# A nanobody against a Dialister DUF739 protein: aromatic rings among charged and polar groups

The chosen site on this DUF739 family protein from Dialister mixes phenylalanine rings with acidic, basic and amide side chains. A binder must cover the nonpolar surface while compensating any polar group that it strips of water.

Target sequence: MRGKERPKFKYDYLRGFIRENFETLANYASFLGISPSTLNDRLNGNTSFTQDDIYKTANFALDRKLTAAEVDLLFFNF

Starting nanobody: QVQLVESGGGLVQAGGSLRLSCAASRRDDSIKNMAWFRQAPGKEREFVAKILLRRGGTTYGDSVKGRFTISRDKGKNTVYLQMDSLKPEDTAVYYCAAGERPTWRLSEGAEDYWGQGTQVTVSS

Predicted complex (target, then binder):
């Protein structure tokens, strides 16, 4: 067993953002073009969000583009 | 009131393509999203595709992803549904819908206005 673990991002702010703007995880999964189970794996830290996931969220989730600080908080929070 | 008029439905062989159009009766800045739903005989109405009009973000139902494309005319409240690689299970009445909220809710209740529908029939 390797003794070194990689950092895992925390998605508490992303979960709040999803609730506010998409209402359900299933709606956000559909927006990203992935299954609900795939989204759950990403939110739980089992797999990573892709550049495409982040791009779609940053550019199309709201009627405006997210700022760099917002992207950092949603996807790169420790 | 906003009236929506669908066109472009018809009969097509499996593997073929159709393009549906939906035009709002007038330009209306209050319309923030437009969507397509469909209903096959004996089934519940199913979400097909949605576009948020200001920035052009789109989403699709799982059964049509990769085969159907929603698009819009910028500056107009007109949307299109390009349907490629059609299958017999795509046979349905297709309804255009429009809503005043820029929402990613995919249920029928997210929409405020509905067209009368256009029949698409895909023969095997």
């Amino acid at each position: 067993m390797r003794g070194k673990e990689r950092p895992k991002f925390k998605y508490d702010y992303l979960r709040g953002f999803i609730r506010e703007n998409f209402e359900t995880l299933a709606n956000y999964a559909s927006f990203l073009g992935i299954s609900p189970s795939t989204l759950n794996d990403r939110l739980n830290g089992n797999t990573s969000f892709t550049q495409d996931d982040i791009y779609k969220t940053a550019n199309f989730a709201l009627d405006r583009k997210l700022t760099a600080a917002e992207v950092d908080l949603l996807f790169f929070n420790f | 009131q906003v009236q929506l008029v669908e066109s472009g439905g018809g009969l097509v062989q499996a593997g073929g393509s159709l393009r549906l159009s939906c035009a709002a009766s007038r330009r209306d800045d209050s319309i923030k999203n437009m969507a397509w739903f469909r209903q096959a005989p004996g089934k519940e109405r199913e979400f097909v595709a949605k576009i948020l009009l200001r920035r052009g973000g789109t989403t699709y139902g799982d059964s049509v992803k990769g085969r159907f494309t929603i698009s819009r005319d910028k500056g107009k409240n007109t949307v299109y549904l390009q349907m490629d690689s059609l299958k017999p299970e795509d046979t349905a009445v297709y309804y255009c819908a429009a809503g005043e909220r820029p929402t990613w809710r995919l249920s029928e209740g997210a929409e405020d206005y509905w067209g009368q529908g256009t029949q698409v029939t895909v023969s095997s």

All structures and binding outcomes here are computed predictions, with no measured affinities behind them. Numbering is sequential along each chain, not by antibody convention. Changes are always in the binder, and each design is compared with the working design, the best so far.

## The aromatic patch and Asp63

The first design carries p.Pro102Ser/p.Trp104Met in CDR3. Pro102 rests on target Asp63, while Trp104 covers target Phe22 and Phe31 and hydrogen-bonds to the Ala61 backbone. The pair is predicted to be beneficial and is carried forward. Ser102 only grazes Asp63. Met104 still covers both rings and makes a backbone hydrogen bond with target Asn21, and binder Leu52 now meets target Leu62. Flexible methionine may fit the rings better, though neither change is isolated here.

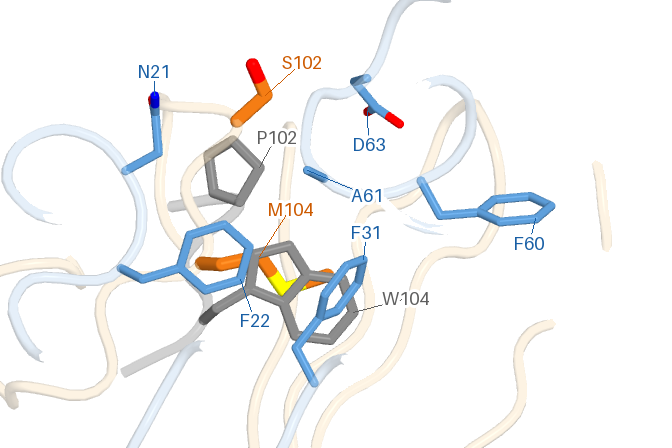
The p.Pro102Ser/p.Trp104Met changes near target Phe22, Phe31 and Asp63, with old side chains gray, new ones orange and target residues blue. Here and below, any dashes link polar atoms that lie close in one sampled model; the description keeps to bonds found in a majority of the models.

In p.Leu52Ile/p.Ser107Leu, the residues replaced are CDR2 Leu52, lying against target Leu62, and CDR3 Ser107, brushing target Glu23. The design ranks far lower. No reliable complex emerges; earlier branching at 52 or a hydrocarbon beside the carboxylate could be responsible.

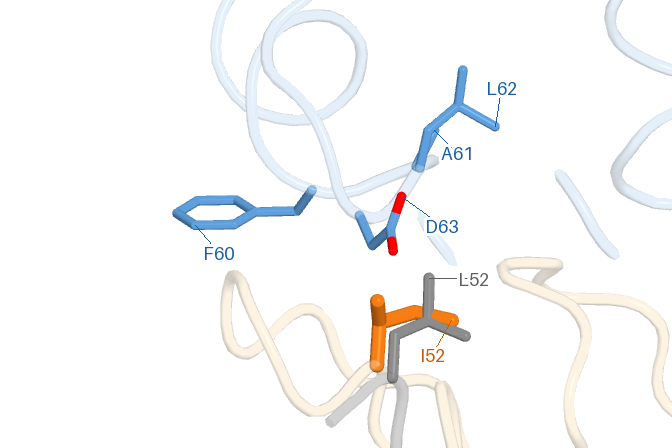
The p.Leu52Ile change near target Leu62.

CDR1 Lys32, marginally in contact with target Asp63, reverses its charge in p.Lys32Asp. This is predicted to weaken binding greatly. The binding mode becomes uncertain, perhaps because attraction to Asp63 turns into repulsion.

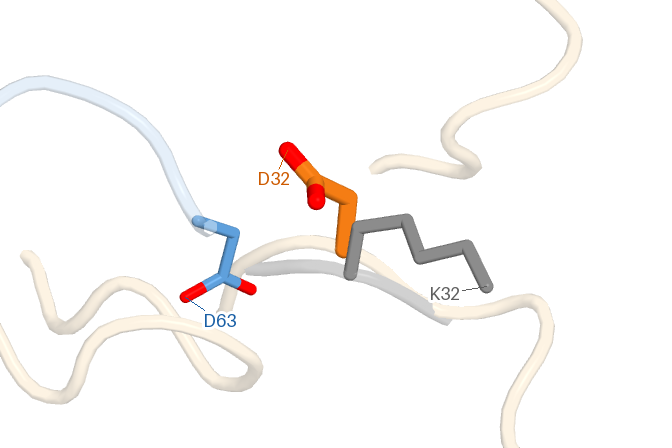
The p.Lys32Asp change overlaid on the earlier pose, with target Asp63.

## Glu23, Asn27 and their neighbors

The change p.Ser107Thr adds a methyl group to the serine that skims target Glu23. It outperforms in silico and joins the working design. Thr107 packs against Glu23 and hydrogen-bonds to it through backbone and side chain, while binder Thr59 and Met104 gain hydrogen bonds to target Asn27. A well-placed hydroxyl plausibly suits the carboxylate.

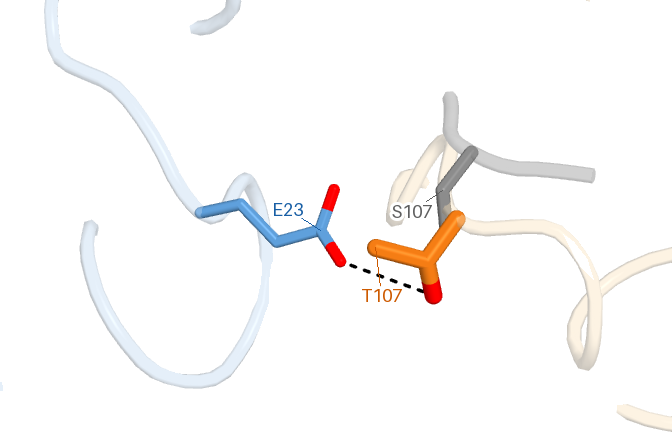
The p.Ser107Thr change beside target Glu23.

Next comes p.Thr59Glu/p.Ser102His. CDR2 Thr59 hydrogen-bonds to target Asn27 and touches Phe31; binder Ser102 now hydrogen-bonds to target Asp63. The pair is predicted to be strongly deleterious. With no dependable pose, one can only suspect that larger side chains crowd these polar contacts.

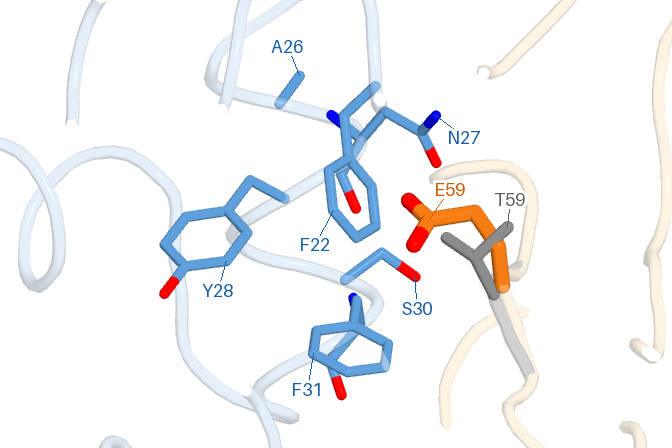
The p.Thr59Glu change overlaid on the earlier pose, near target Asn27, Ser30 and Phe31.

The reversion p.Met104Trp replaces the methionine that covers target Phe22 and Phe31 and bonds through its backbone to Asn27. It ranks much lower. The complex is no longer confidently modelled. Tryptophan was accommodated at the start, so its rigid bulk may conflict specifically with the loop as it now sits.

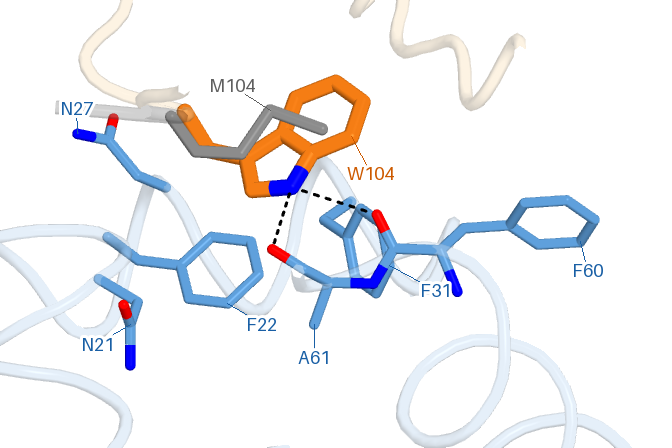
The p.Met104Trp change near target Phe22 and Phe31.

With p.Leu52Ile/p.Thr107Val, the leucine against target Leu62 changes along with the threonine bonded to target Glu23. Affinity is expected to fall sharply, and no pose is convincing. Valine mimics threonine's shape without its hydroxyl, but both designs with a nonpolar residue 107 also contain Ile52, so the cause remains ambiguous.

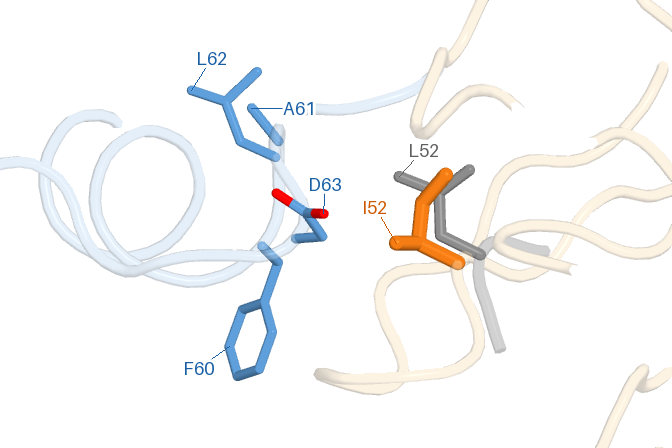
The p.Leu52Ile change among target Phe60, Leu62 and Asp63.

CDR3 Leu106 leans on target Asn27 and bonds through its backbone to Glu23. Its replacement, p.Leu106Asn, is predicted to strengthen binding and is kept. Asn106 still lies against Asn27, yet the backbone bonds from binder 106 and 107 to Glu23 disappear. The contacts do not explain the gain; an amide may simply suit polar surroundings.

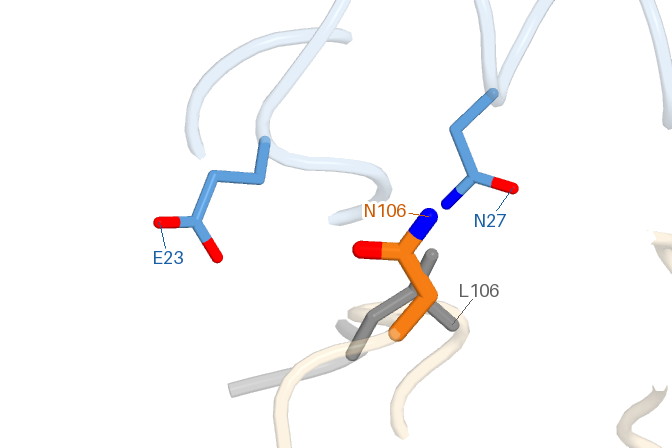
The p.Leu106Asn change beside target Glu23 and Asn27.

In p.Arg105Lys/p.Thr107Ser, the outgoing CDR3 arginine hydrogen-bonds to the backbone of target Glu20 and Asn21, and the threonine now scarcely reaches Glu23. The pair ranks higher and becomes the working design. Lys105 keeps the Asn21 bond and settles against Glu23, to which Ser107 hydrogen-bonds through backbone and side chain. A cation and a hydroxyl together complement an acid, although their contributions cannot be separated.

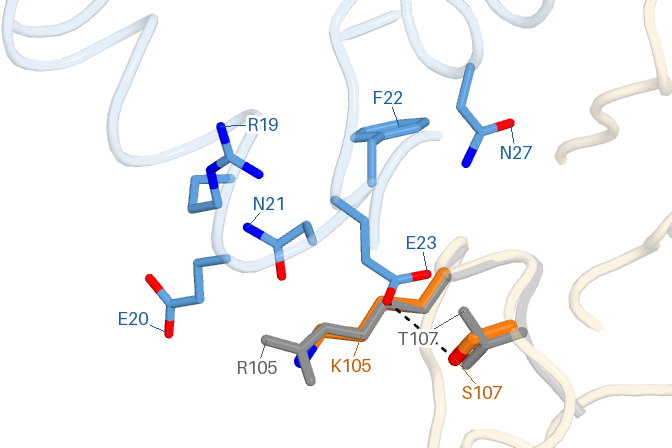
The p.Arg105Lys/p.Thr107Ser changes near target Glu20, Asn21 and Glu23.

CDR3 Thr103 has only glancing contact with target Asn21 before p.Thr103Ile. The change is predicted to be highly deleterious. Ile103 packs against Asn21, but binder Thr59 and Met104 lose their hydrogen bonds to target Asn27. The added bulk may nudge the loop, trading polar bonds for a poorly matched contact.

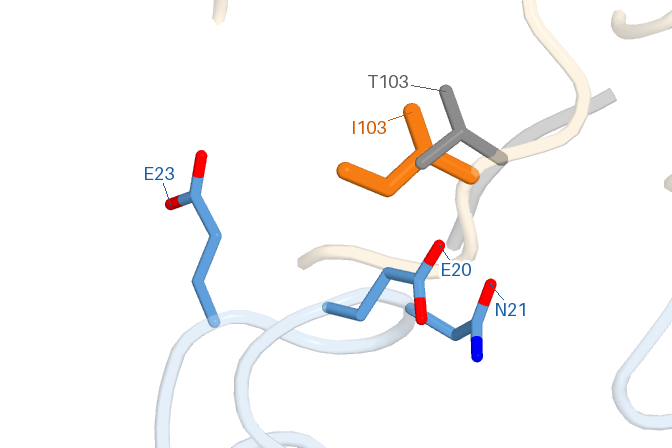
The p.Thr103Ile change near target Asn21.

## CDR2 across Phe31 and the Asn59–Arg64 stretch

Binder Arg55 hydrogen-bonds to the backbone of target Asn59 and lies along Asp63 and Arg64. The change p.Arg55Asp underperforms badly in silico. No credible pose remains, probably because aspartate lacks arginine's reach and hydrogen-bond donors and brings negative charge toward Asp63.

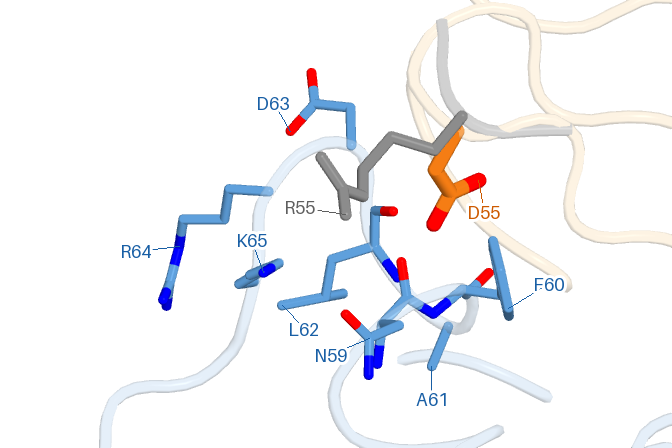
The p.Arg55Asp change overlaid on the earlier pose, near target Asn59, Asp63 and Arg64.

The design p.Thr59Asn/p.Asn106Ser alters binder Thr59, which bonds to target Asn27 and Ser30 and touches Phe31, and Asn106, which rests on Asn27 and again bonds to Glu23. It ranks lower. Binder Asn59 preserves the polar bonds and adds one to the Phe31 backbone, whereas Ser106 loses Glu23 and hardly reaches Asn27. The loss at 106 may outweigh the gain, though neither change is tested alone.

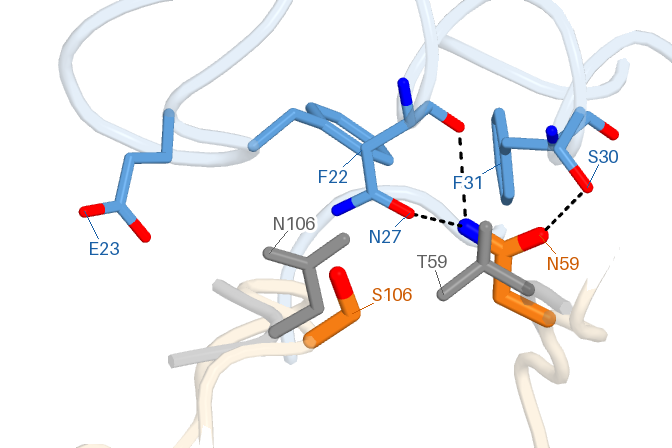
The p.Thr59Asn/p.Asn106Ser changes near target Glu23, Asn27, Ser30 and Phe31.

In p.Arg55Trp/p.Thr58Lys, the arginine spanning target Asn59 to Arg64 changes together with a threonine at the fringe of target Phe31. Binding is predicted to weaken markedly. The model cannot place the binder with confidence. An indole probably cannot reproduce arginine's flexible, charged reach, and Lys58 may also contribute.

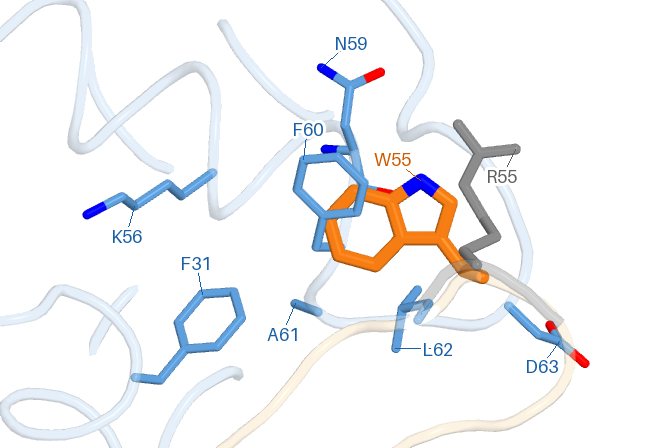
The p.Arg55Trp change overlaid on the earlier pose, near target Asn59, Phe60 and Asp63.

The change p.Arg55Asn puts a neutral amide in place of the arginine bonded to target Asn59. It ranks far lower. Asn55 instead bonds to the backbone of target Phe60 and Leu62, while binder Leu52 loses Leu62 and Ser102 loses its bond to the Asp63 backbone. Hydrogen bonding alone apparently cannot replace length and charge.

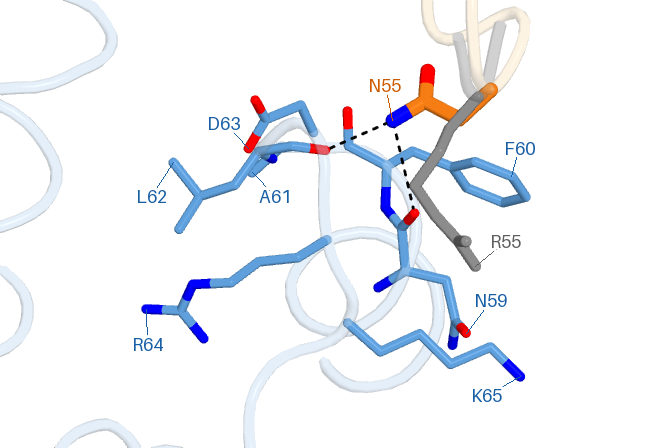
The p.Arg55Asn change near target Asn59, Phe60 and Leu62.

With p.Arg55Pro, a rigid ring replaces the side chain lying along target Asp63 and Arg64. This is expected to reduce affinity substantially. The binder shifts: Pro55 meets target Phe31, Lys56 and Phe60, while binder Leu52 leaves Leu62 and Arg54 leaves Asp63. Arg55 thus appears to help hold CDR2 in register.

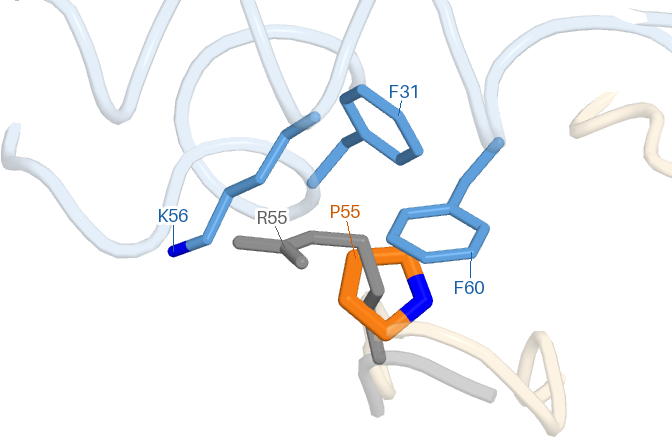
The p.Arg55Pro change near target Phe31, Lys56 and Phe60, with the old binder overlaid on the new pose.

In p.Gly57Thr/p.Ser102Asp, the binder's glycine just reaches target Phe60, and its serine bonds to the backbone of target Asp63. The design underperforms heavily in silico, leaving no trustworthy pose. Asp102 may repel Asp63, or threonine may strain a turn that needs glycine.

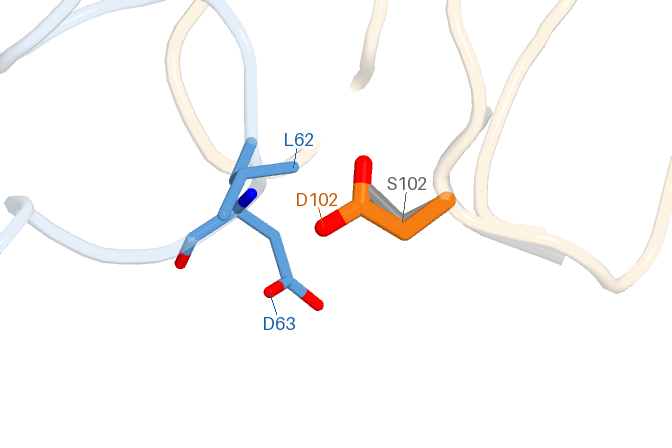
The p.Ser102Asp change overlaid on the earlier pose, near target Leu62 and Asp63.

The pair p.Gly57Ala/p.Thr59Lys changes that same glycine near target Phe60 and the threonine bonded to target Asn27 and Ser30. It is predicted to be severely deleterious. The pose is unresolved; lysine may overshoot threonine's partners, or even a methyl at 57 may be too much.

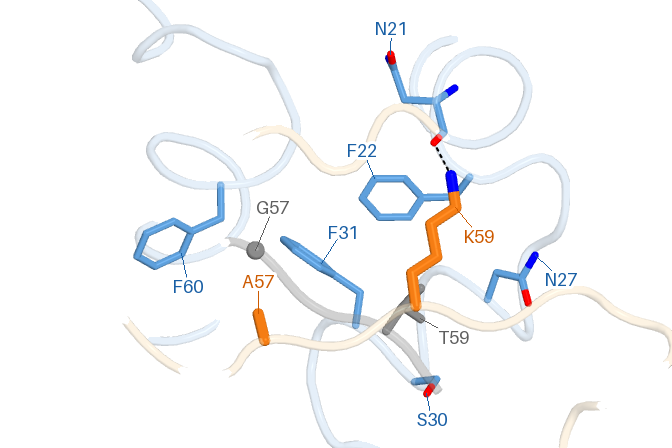
The p.Gly57Ala/p.Thr59Lys changes near target Asn27, Ser30, Phe31 and Phe60.

The design p.Arg55Thr/p.Asn106Lys replaces the binder's link to target Asn59 and its amide against target Asn27. It ranks much lower, with no well-defined complex. Losing arginine could suffice, given the other substitutions at 55, so little can be concluded about Lys106.

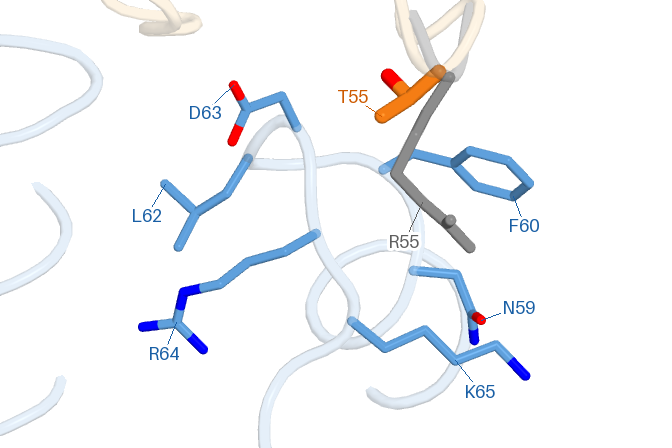
The p.Arg55Thr change overlaid on the earlier pose, near target Asn59, Asp63 and Arg64.

The change p.Thr59Ile keeps the branched shape of the threonine that bonds to target Asn27 and Ser30 and touches Phe31. It is predicted to weaken binding greatly. Ile59 retains only the Phe31 contact, and a new bond from binder Asn106 to Asn27 does not compensate. The missing hydroxyl is the likely cause.

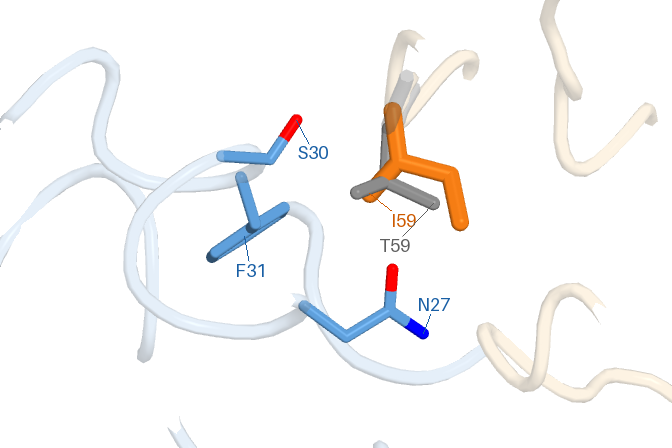
The p.Thr59Ile change near target Asn27, Ser30 and Phe31.

## The assembled interface

The best design carries p.Pro102Ser/p.Trp104Met/p.Arg105Lys/p.Leu106Asn, with position 107 back at serine. It ranks far above the start, and its interface is predicted with confidence.

Final sequence: QVQLVESGGGLVQAGGSLRLSCAASRRDDSIKNMAWFRQAPGKEREFVAKILLRRGGTTYGDSVKGRFTISRDKGKNTVYLQMDSLKPEDTAVYYCAAGERSTMKNSEGAEDYWGQGTQVTVSS

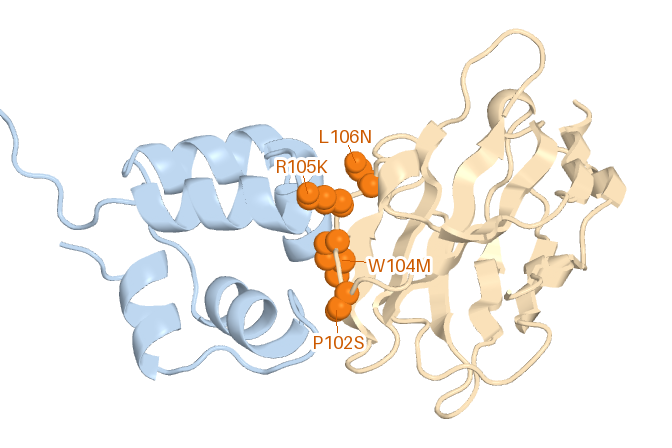
The whole final complex, target pale blue and binder pale orange, with side chains that differ from the start as orange spheres.

The predictions favor a flexible nonpolar Met104 over target Phe22 and Phe31, surrounded by polar partners. Target Glu23 is best served by Lys105 and a small hydroxyl-bearing residue at 107, and target Asn27 and Ser30 by Thr59's hydroxyl, with Asn106 resting on Asn27. Across the site, the long, cationic Arg55 reaches target Asn59 and Asp63, while a small Ser102 meets Asp63 and Leu52 meets Leu62.

They disfavor any tested replacement of Arg55, acids near target Asp63, tryptophan at 104 in the revised loop, and isoleucine at 59 or 103. Binder Leu52 and Gly57 are safest left alone, although the evidence for both comes only from paired changes.